Mutations in a minibinder against a clostridial PTS fructose transporter subunit IIA

The site on this target, the IIA subunit of a PTS fructose transporter from Clostridium, poses a problem of mixed chemistry. A glycine-containing loop runs into a helix on which polar and hydrophobic side chains lie side by side, and charges of both signs line the edges. A binder has to cover the nonpolar surface while finding partners for the polar groups it buries.

Target sequence: MMNVILAVKGEQAMVGMIITGHGNFASGLLSALKLLLGEPPLVWAVDFSEDQSTDELKENLLKAVSHSEESILILADIKGGSPYNQSVLIKSELTKRNIEVVSGTNLPMLILGALERKDKTVEEVAKQVLVNGKAGIDQFILKTNLQTISDRDDGI

Starting binder, 88 residues: HSDDEAEVMTEAEVEREFEEFLEEYRDELDEMLPKYRELAIQIIEETHEEIGASGMTLRNKRRLMRRMGRQTIQEFYAESQKEIRRRQ

A model of the two together, with the target as the first chain:
Amino acid sequence: MMNVILAVKGEQAMVGMIITGHGNFASGLLSALKLLLGEPPLVWAVDFSEDQSTDELKENLLKAVSHSEESILILADIKGGSPYNQSVLIKSELTKRNIEVVSGTNLPMLILGALERKDKTVEEVAKQVLVNGKAGIDQFILKTNLQTISDRDDGI
Amino acid sequence: HSDDEAEVMTEAEVEREFEEFLEEYRDELDEMLPKYRELAIQIIEETHEEIGASGMTLRNKRRLMRRMGRQTIQEFYAESQKEIRRRQ
Repeated sequence: MMNVILAVKGEQAMVGMIITGHGNFASGLLSALKLLLGEPPLVWAVDFSEDQSTDELKENLLKAVSHSEESILILADIKGGSPYNQSVLIKSELTKRNIEVVSGTNLPMLILGALERKDKTVEEVAKQVLVNGKAGIDQFILKTNLQTISDRDDGI
Repeated sequence: HSDDEAEVMTEAEVEREFEEFLEEYRDELDEMLPKYRELAIQIIEETHEEIGASGMTLRNKRRLMRRMGRQTIQEFYAESQKEIRRRQ
């Protein structure tokens, strides 16, 4: 059966995003993303709480994947943790879906993903969020000695 | 100084830890369907490399490698056994 979606102004194909991690990692990051960008479409959070089994986690991830027929980027907290492992299992089992899984998720990854995913492959979005996420990790390094400047100003 | 250098894992040491870990779980790995085994091994290897390259003490590296590796084995083994039963 051919599913023809009648194009309506404002409807366009875009990669869905699922945030997943231990505790409130996913819901916390989604909350932060909403403050910055409002209500981005096709972004879901799946938490892995202390009282859940990995079967319940997988079931919730599968529910989130089912919310869209589009390609899906799953953004997990740490590589080798249960959210990551279950996401990899889902990718391997749903061979007819285009699913990519990344780890090390931070807010810059989510911002770029949410703003730049339209009309891109999930493979391309995955690469781009990783680049932006790494680029956003940095330390403030003072180039001017503020202590020296402050002492001079106080001396006036 | 030499005490700090004695705690650094080389690539060869990381590979040895990884191979010893896989040997310890050989029976579970052999009972998995090939796709589950291959994915588990890939994740465990990548995790060992990441932990080995970290700034942690050798003791903490080994503890974390084994904890995360065991968790990965358990999850992929359980899923593989479910799939085996579903096919029957």

All structures and binding effects here are computed, so they are plausible estimates rather than measurements.

The binder meets the target with its second and third helices. From helix 2, Y36, L39 and I43 cover the target's L89, V88 and Y84, and E46 pairs with target K79. From helix 3, M68 lies on the target's I78 and G80, while Q71, T72 and E75 hydrogen-bond to its S82, N85 and Q86. Farther along, binder F76 rests on target N85 and L89, and binder E79 and K82 face the charged rim. All mutations are in the binder, and each mutant is compared with the parent, the best design up to that point.

L39I+E50I+E79L is predicted to impair binding severely. In the parent, L39 lies against target V88, E50 grazes target K79, and binder E79 touches target L89 and forms a salt bridge with target K58. The mutant has no reliable docked structure, so its contacts cannot be read, and the loss cannot be assigned to any one mutation.

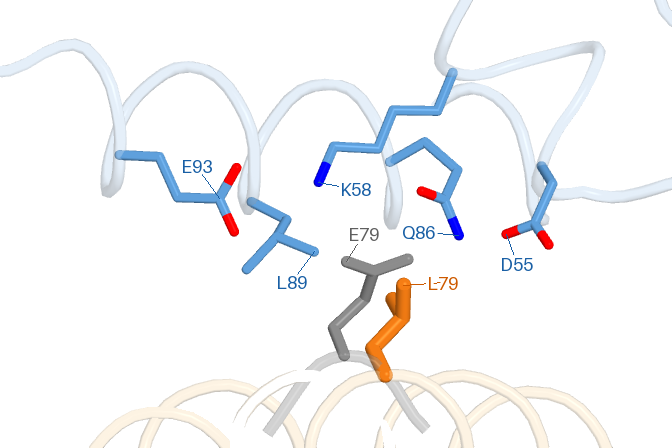
E79L, with the old side chain in gray, the new one in orange and target residues, including D55, K58, L89 and E93, in blue. Each close-up shows one of several predicted models, with close polar atoms joined by dashes; the description keeps to bonds found in a majority of the models.

For Y36F+F76Y, the prediction is impaired binding. The pair removes a hydroxyl from one aromatic ring and adds one to another. F36 still contacts target L89, while Y76 stays on target N85 and L89 and adds a hydrogen bond to the N85 backbone. The salt bridge to target K79 passes from binder E46 to E50. The contacts offer no clear cause, but they show that an added hydrogen bond need not make a better design.

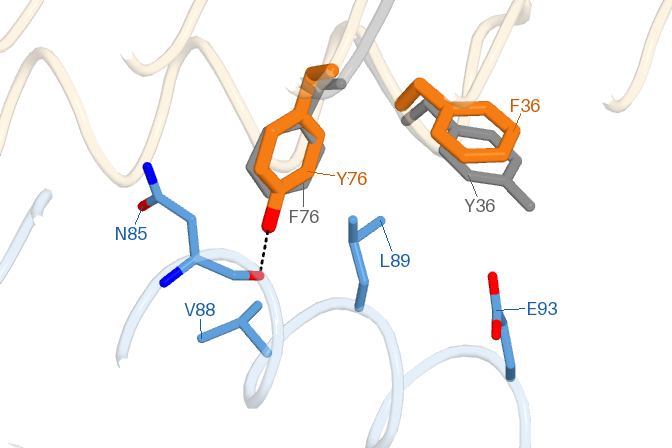
F76Y and Y36F beside target N85, V88, L89 and E93.

F76H alone is predicted to impair binding greatly. The phenyl ring that covers target N85 and L89 becomes a smaller, more polar imidazole, and the binder no longer settles into a credible position. This patch probably needs a hydrophobic cover, which histidine supplies poorly.

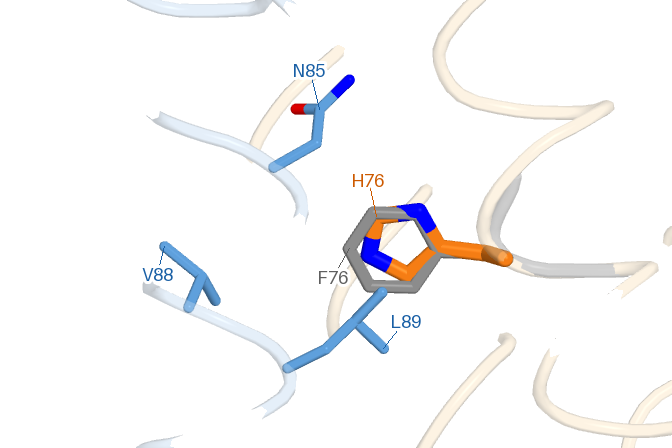
F76H with target N85, V88 and L89.

E79A is predicted to improve binding. Although the binder's glutamate pairs with target K58, it also sits close to the target's acidic D55 and E93. Alanine gives up the salt bridge and keeps the contact with target L89, and elsewhere binder K35 and T47 come to rest on target S92 and K79, respectively. Relief of charge repulsion plausibly outweighs the lost ion pair, and alanine also suits a helix well. This mutant becomes the parent.

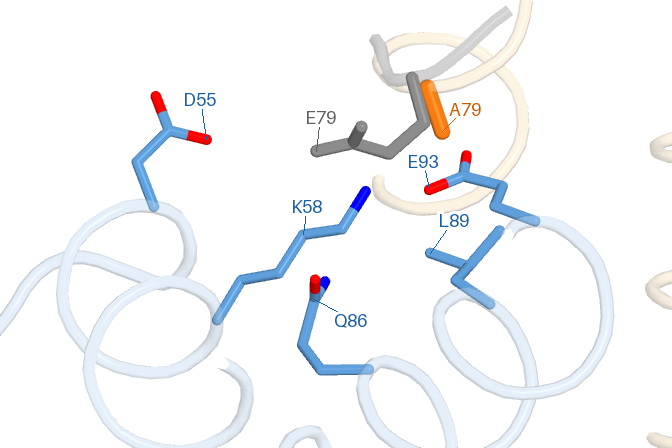
E79A among target D55, K58, Q86, L89 and E93.

A large impairment of binding is predicted for Y36E+L39V. In the current parent, Y36 lies on target L89 and hydrogen-bonds to target E93. Glutamate loses that bond, hardly reaches L89 and brings a negative charge toward an acidic part of the target. The shorter V39 likewise keeps only marginal contact with target V88. Both mutations thin the hydrophobic cover, and either could account for the result.

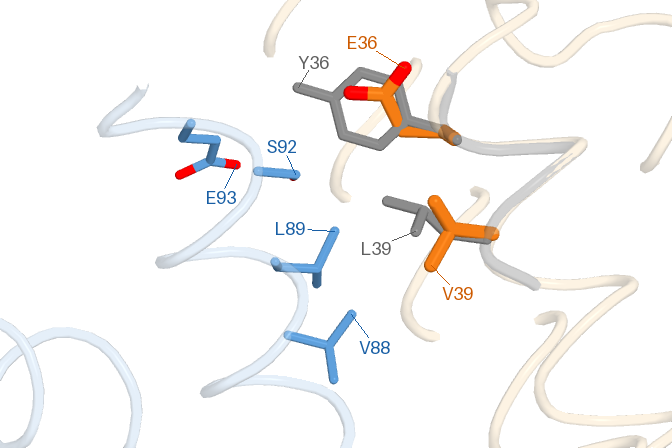
Y36E and L39V opposite target V88, L89, S92 and E93.

I43V+T47F+Q71S is expected to impair binding. V43 retains target Y84 but loses V88, and S71 no longer makes the glutamine's hydrogen bond to target S82. F47 extends its contact from target K79 to G80. Binder T72 gains a hydrogen bond to the G80 backbone, E50 replaces E46 as the partner of target K79, and binder K35 leaves target S92. The shortened side chains may cost more than the added ring returns, though their effects are not separated.

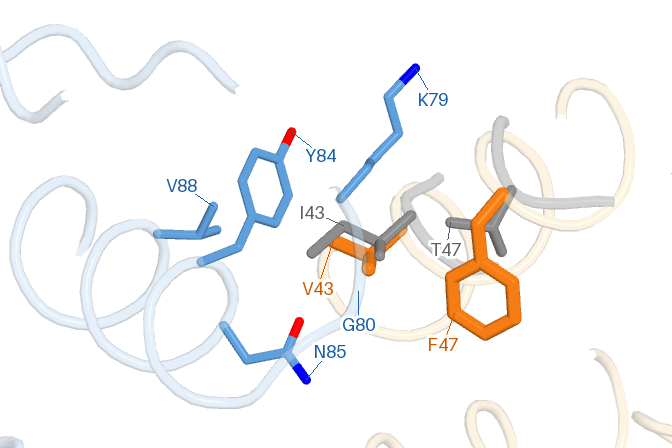
I43V and T47F near target K79, G80, Y84 and V88.

With M68L+E75D+R87Q, binding is predicted to improve. L68 contacts target I78, where the methionine in the parent lies on G80, and position 87 has no stable contact before or after. D75 gives up the glutamate's contact with target T54, keeps its hydrogen bonds to target S82 and Q86, and now both touches and bonds to N85. Binder T72 also packs against N85 and bonds to the target's G80 backbone. The shorter aspartate may fit this polar cluster more closely, but no mutant tests it alone. All three mutations are carried forward.

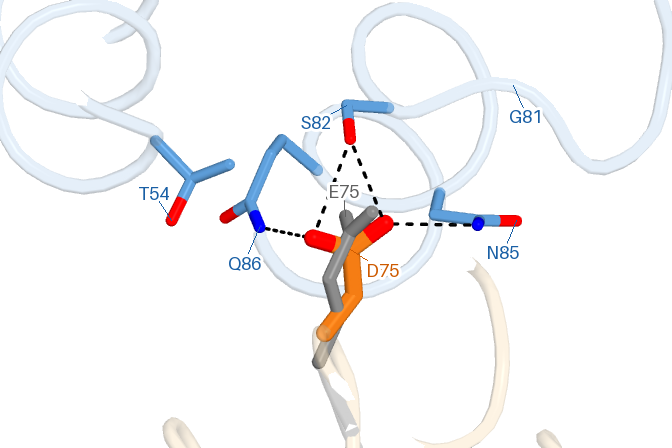
E75D with target T54, S82, N85 and Q86.

E46L+F76N+K82Q is predicted to impair binding sharply. It removes the charges that pair binder E46 with target K79 and binder K82 with target D55. It also puts a small polar amide in place of F76, which in this parent spans target N85, V88 and L89. No dependable complex is obtained. The histidine result suggests that losing the phenyl ring could be enough, leaving the value of the salt bridges unresolved.

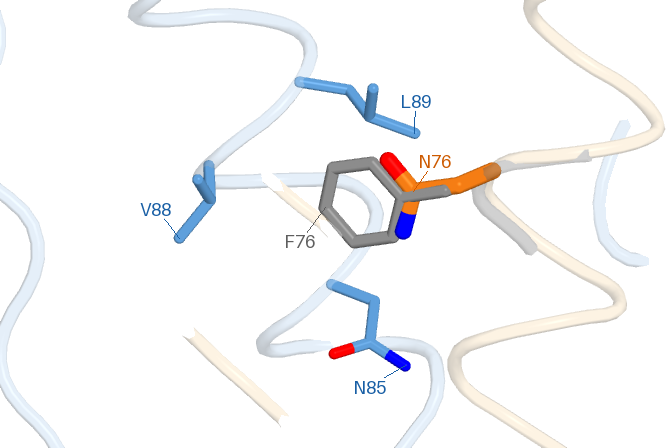
F76N beside target N85, V88 and L89.

The more conservative E46D+F76L is predicted to impair binding. D46 keeps the charge but scarcely reaches target K79, and the salt bridge disappears. L76 holds on to target L89 while losing N85 and V88, and binder K35 loses a hydrogen bond to the backbone of target S92. Unlike the histidine and asparagine mutants, this one still docks, consistent with leucine partly replacing the ring's hydrophobic surface. Either shortened side chain may contribute to the loss.

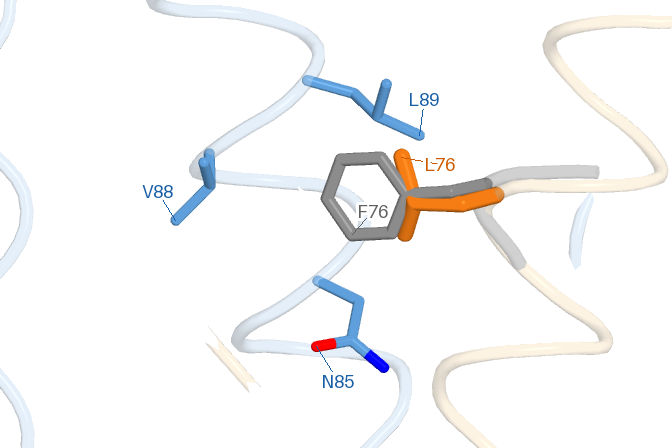
F76L beside target N85, V88 and L89.

A79V is predicted to cause a large impairment of binding. Valine contacts target L89 just as alanine does, so the contacts do not explain the drop. Size alone is an incomplete explanation, since the longer glutamate is accommodated in the starting design. Branching next to the backbone may crowd this spot or destabilize the binder's helix.

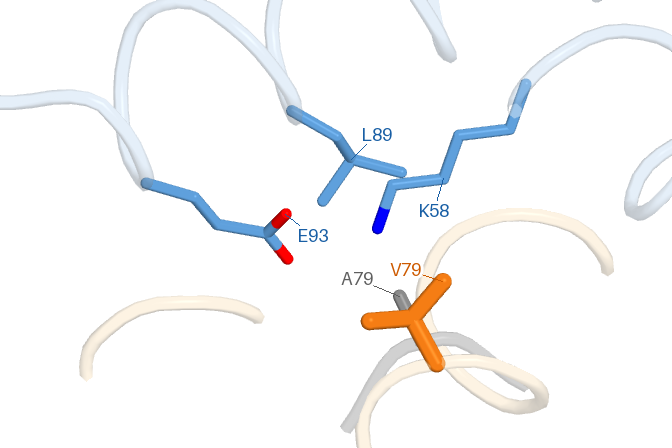
A79V with target K58, L89 and E93.

L68Y leaves predicted binding essentially unchanged. Tyrosine lies against target I78 as leucine does, and the larger ring finds no additional partner. The position appears to have room to spare, and the parent is retained.

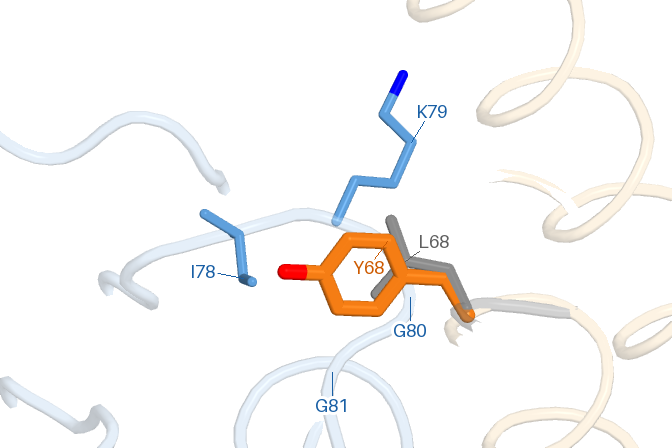
L68Y next to the target loop of I78, K79, G80 and G81.

T72Y is predicted to impair binding drastically. The threonine sits against target N85 and hydrogen-bonds both to that residue and to the backbone of target G80. With tyrosine, the binder cannot be placed with confidence. The ring is probably too bulky for this spot, and it would hold its hydroxyl far from where threonine's lies.

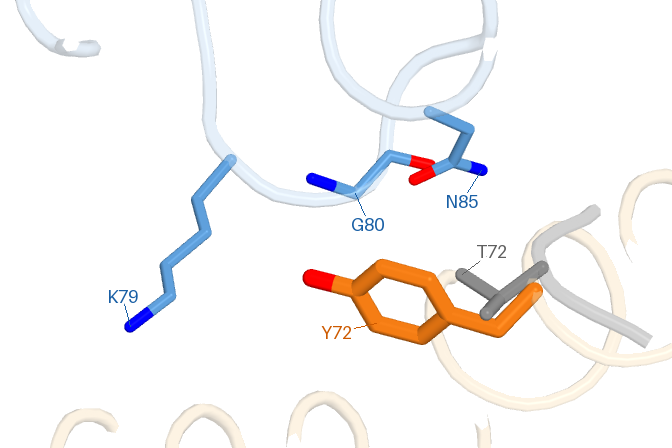
T72Y with target K79, G80 and N85.

For D75Y+A79K, a severe impairment of binding is predicted. Tyrosine replaces the carboxylate that bonds to target S82, N85 and Q86, and a long, charged lysine replaces the methyl group on target L89. No trustworthy binding arrangement emerges. Crowding or lost hydrogen bonds could be responsible, and the pair does not show whether lysine alone could exploit the target's nearby acids.

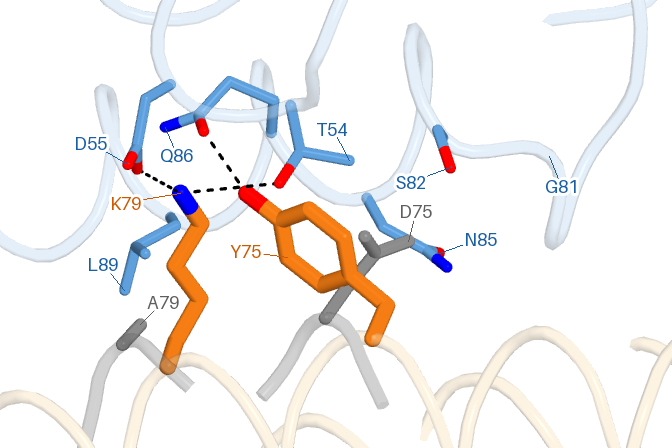
D75Y and A79K facing target D55, S82, N85, Q86 and L89.

T72H is predicted to impair binding heavily. Histidine still hydrogen-bonds to target N85 but no longer packs against it, and it touches target G80 without bonding to the backbone. Binder T47 also loses target K79, and binder D75 loses its bond to target Q86. Together with the tyrosine result, this suggests that a ring at position 72 disturbs the close fit of its neighbors, even when it can hydrogen-bond.

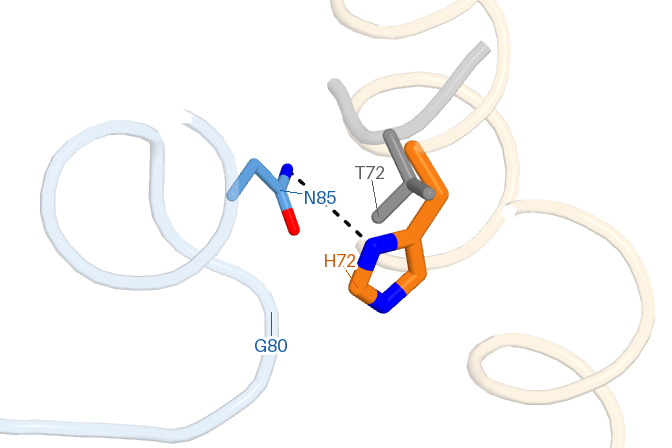
T72H with target G80 and N85.

Binding is expected to be impaired by L39A. Leucine reaches target V88, whereas alanine makes no lasting contact, and the bond from binder K35 to the target's S92 backbone is lost as well. This single mutation supports a role for leucine in covering V88. The isoleucine and valine mutants are compatible with that reading, although both carry other mutations.

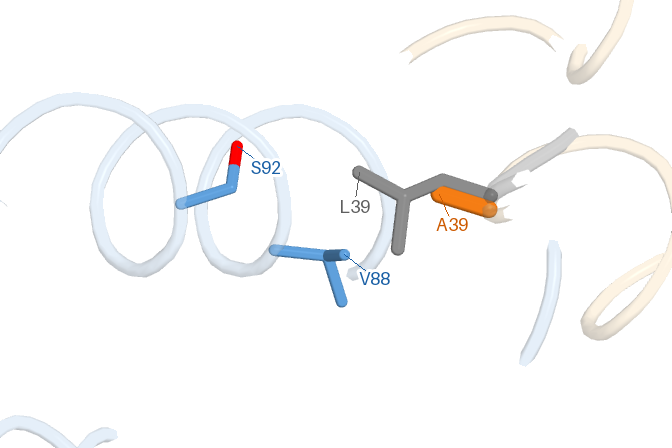
L39A opposite target V88 and S92.

L68S has no appreciable effect on predicted binding. Serine loses the contact with target I78 and only brushes target K79 and G80. Since a large aromatic and a small polar residue both perform about as well as leucine, the I78 contact from this position seems to contribute little. The parent keeps L68.

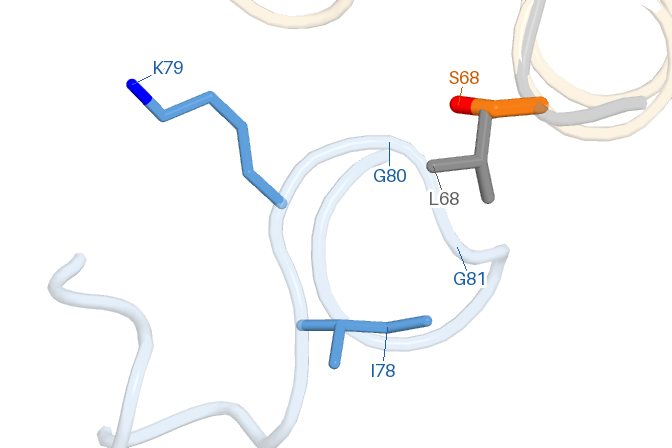
L68S next to target I78, K79, G80 and G81.

T57S+L64W is predicted to improve binding. Position 57 lies in a binder loop and has no stable target contact with either side chain. In helix 3, L64 also lacks one, and W64 only grazes target I78. So little new contact does not account for the gain, which might instead arise from the binder's own conformation. Both mutations enter the parent, with neither credited individually.

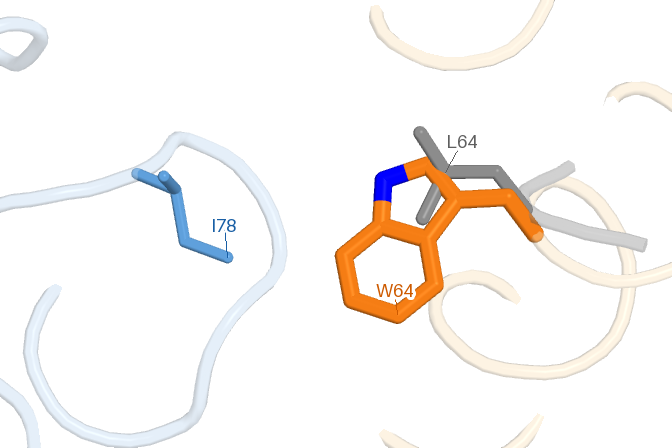
L64W near target I78.

E23A is predicted to be roughly neutral for binding. The position is in helix 1, and neither glutamate nor alanine engages the target. Removing a charge this far from the interface brings no evident benefit, and the mutation is not kept.

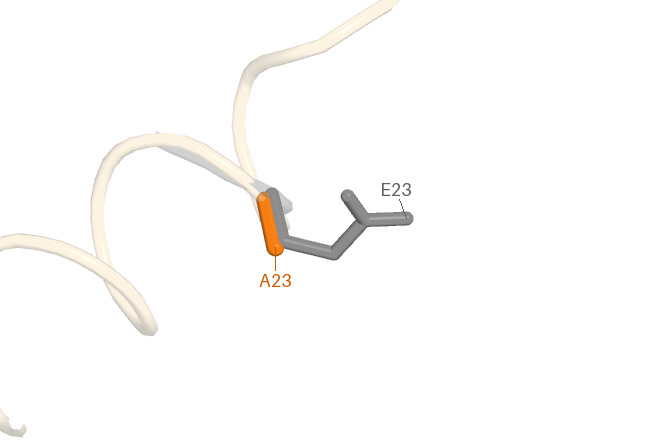
E23A, with no target residue close enough to be drawn.

The best design overall is the starting binder with T57S+L64W+M68L+E75D+E79A+R87Q. It is predicted to bind much better than the start, and its interface is modelled with confidence.

Final binder: HSDDEAEVMTEAEVEREFEEFLEEYRDELDEMLPKYRELAIQIIEETHEEIGASGMSLRNKRRWMRRLGRQTIQDFYAASQKEIRRQQ

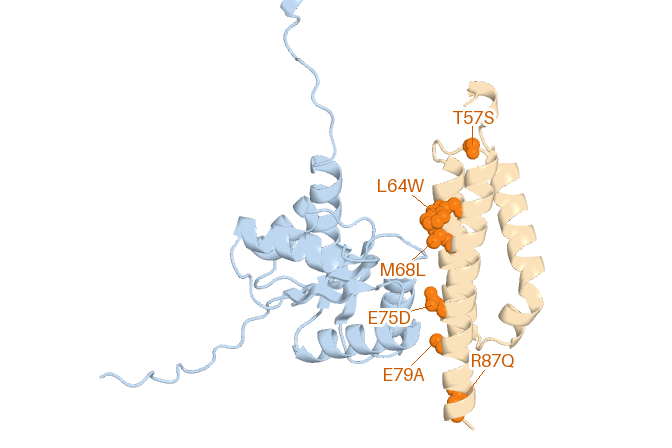
The final complex, with the target in pale blue, the binder in pale orange and side chains that differ from the start as orange spheres.

For this target, the predictions favor a hydrophobic cover over its Y84, V88 and L89, supplied by binder Y36, L39, I43 and F76. Phenylalanine at 76 and leucine at 39 have the most direct support, and Y36 also offers a hydroxyl to target E93. Beside this cover, the target's G80 backbone, S82, N85 and Q86 are best met by compact hydrogen-bonding side chains at binder T72 and D75, with Q71 reaching S82. Binder position 79 favors alanine, which touches target L89 without placing an acid near target D55 and E93.

At the rim, the best design pairs binder E46 and E50 with target K79 and binder K82 with target D55, although these salt bridges are not tested in isolation. Binder position 68 tolerates widely different side chains. The predictions argue against rings at binder position 72, polar replacements for F76, valine or glutamate at 79, and shortening the side chains that cover the target's hydrophobic patch.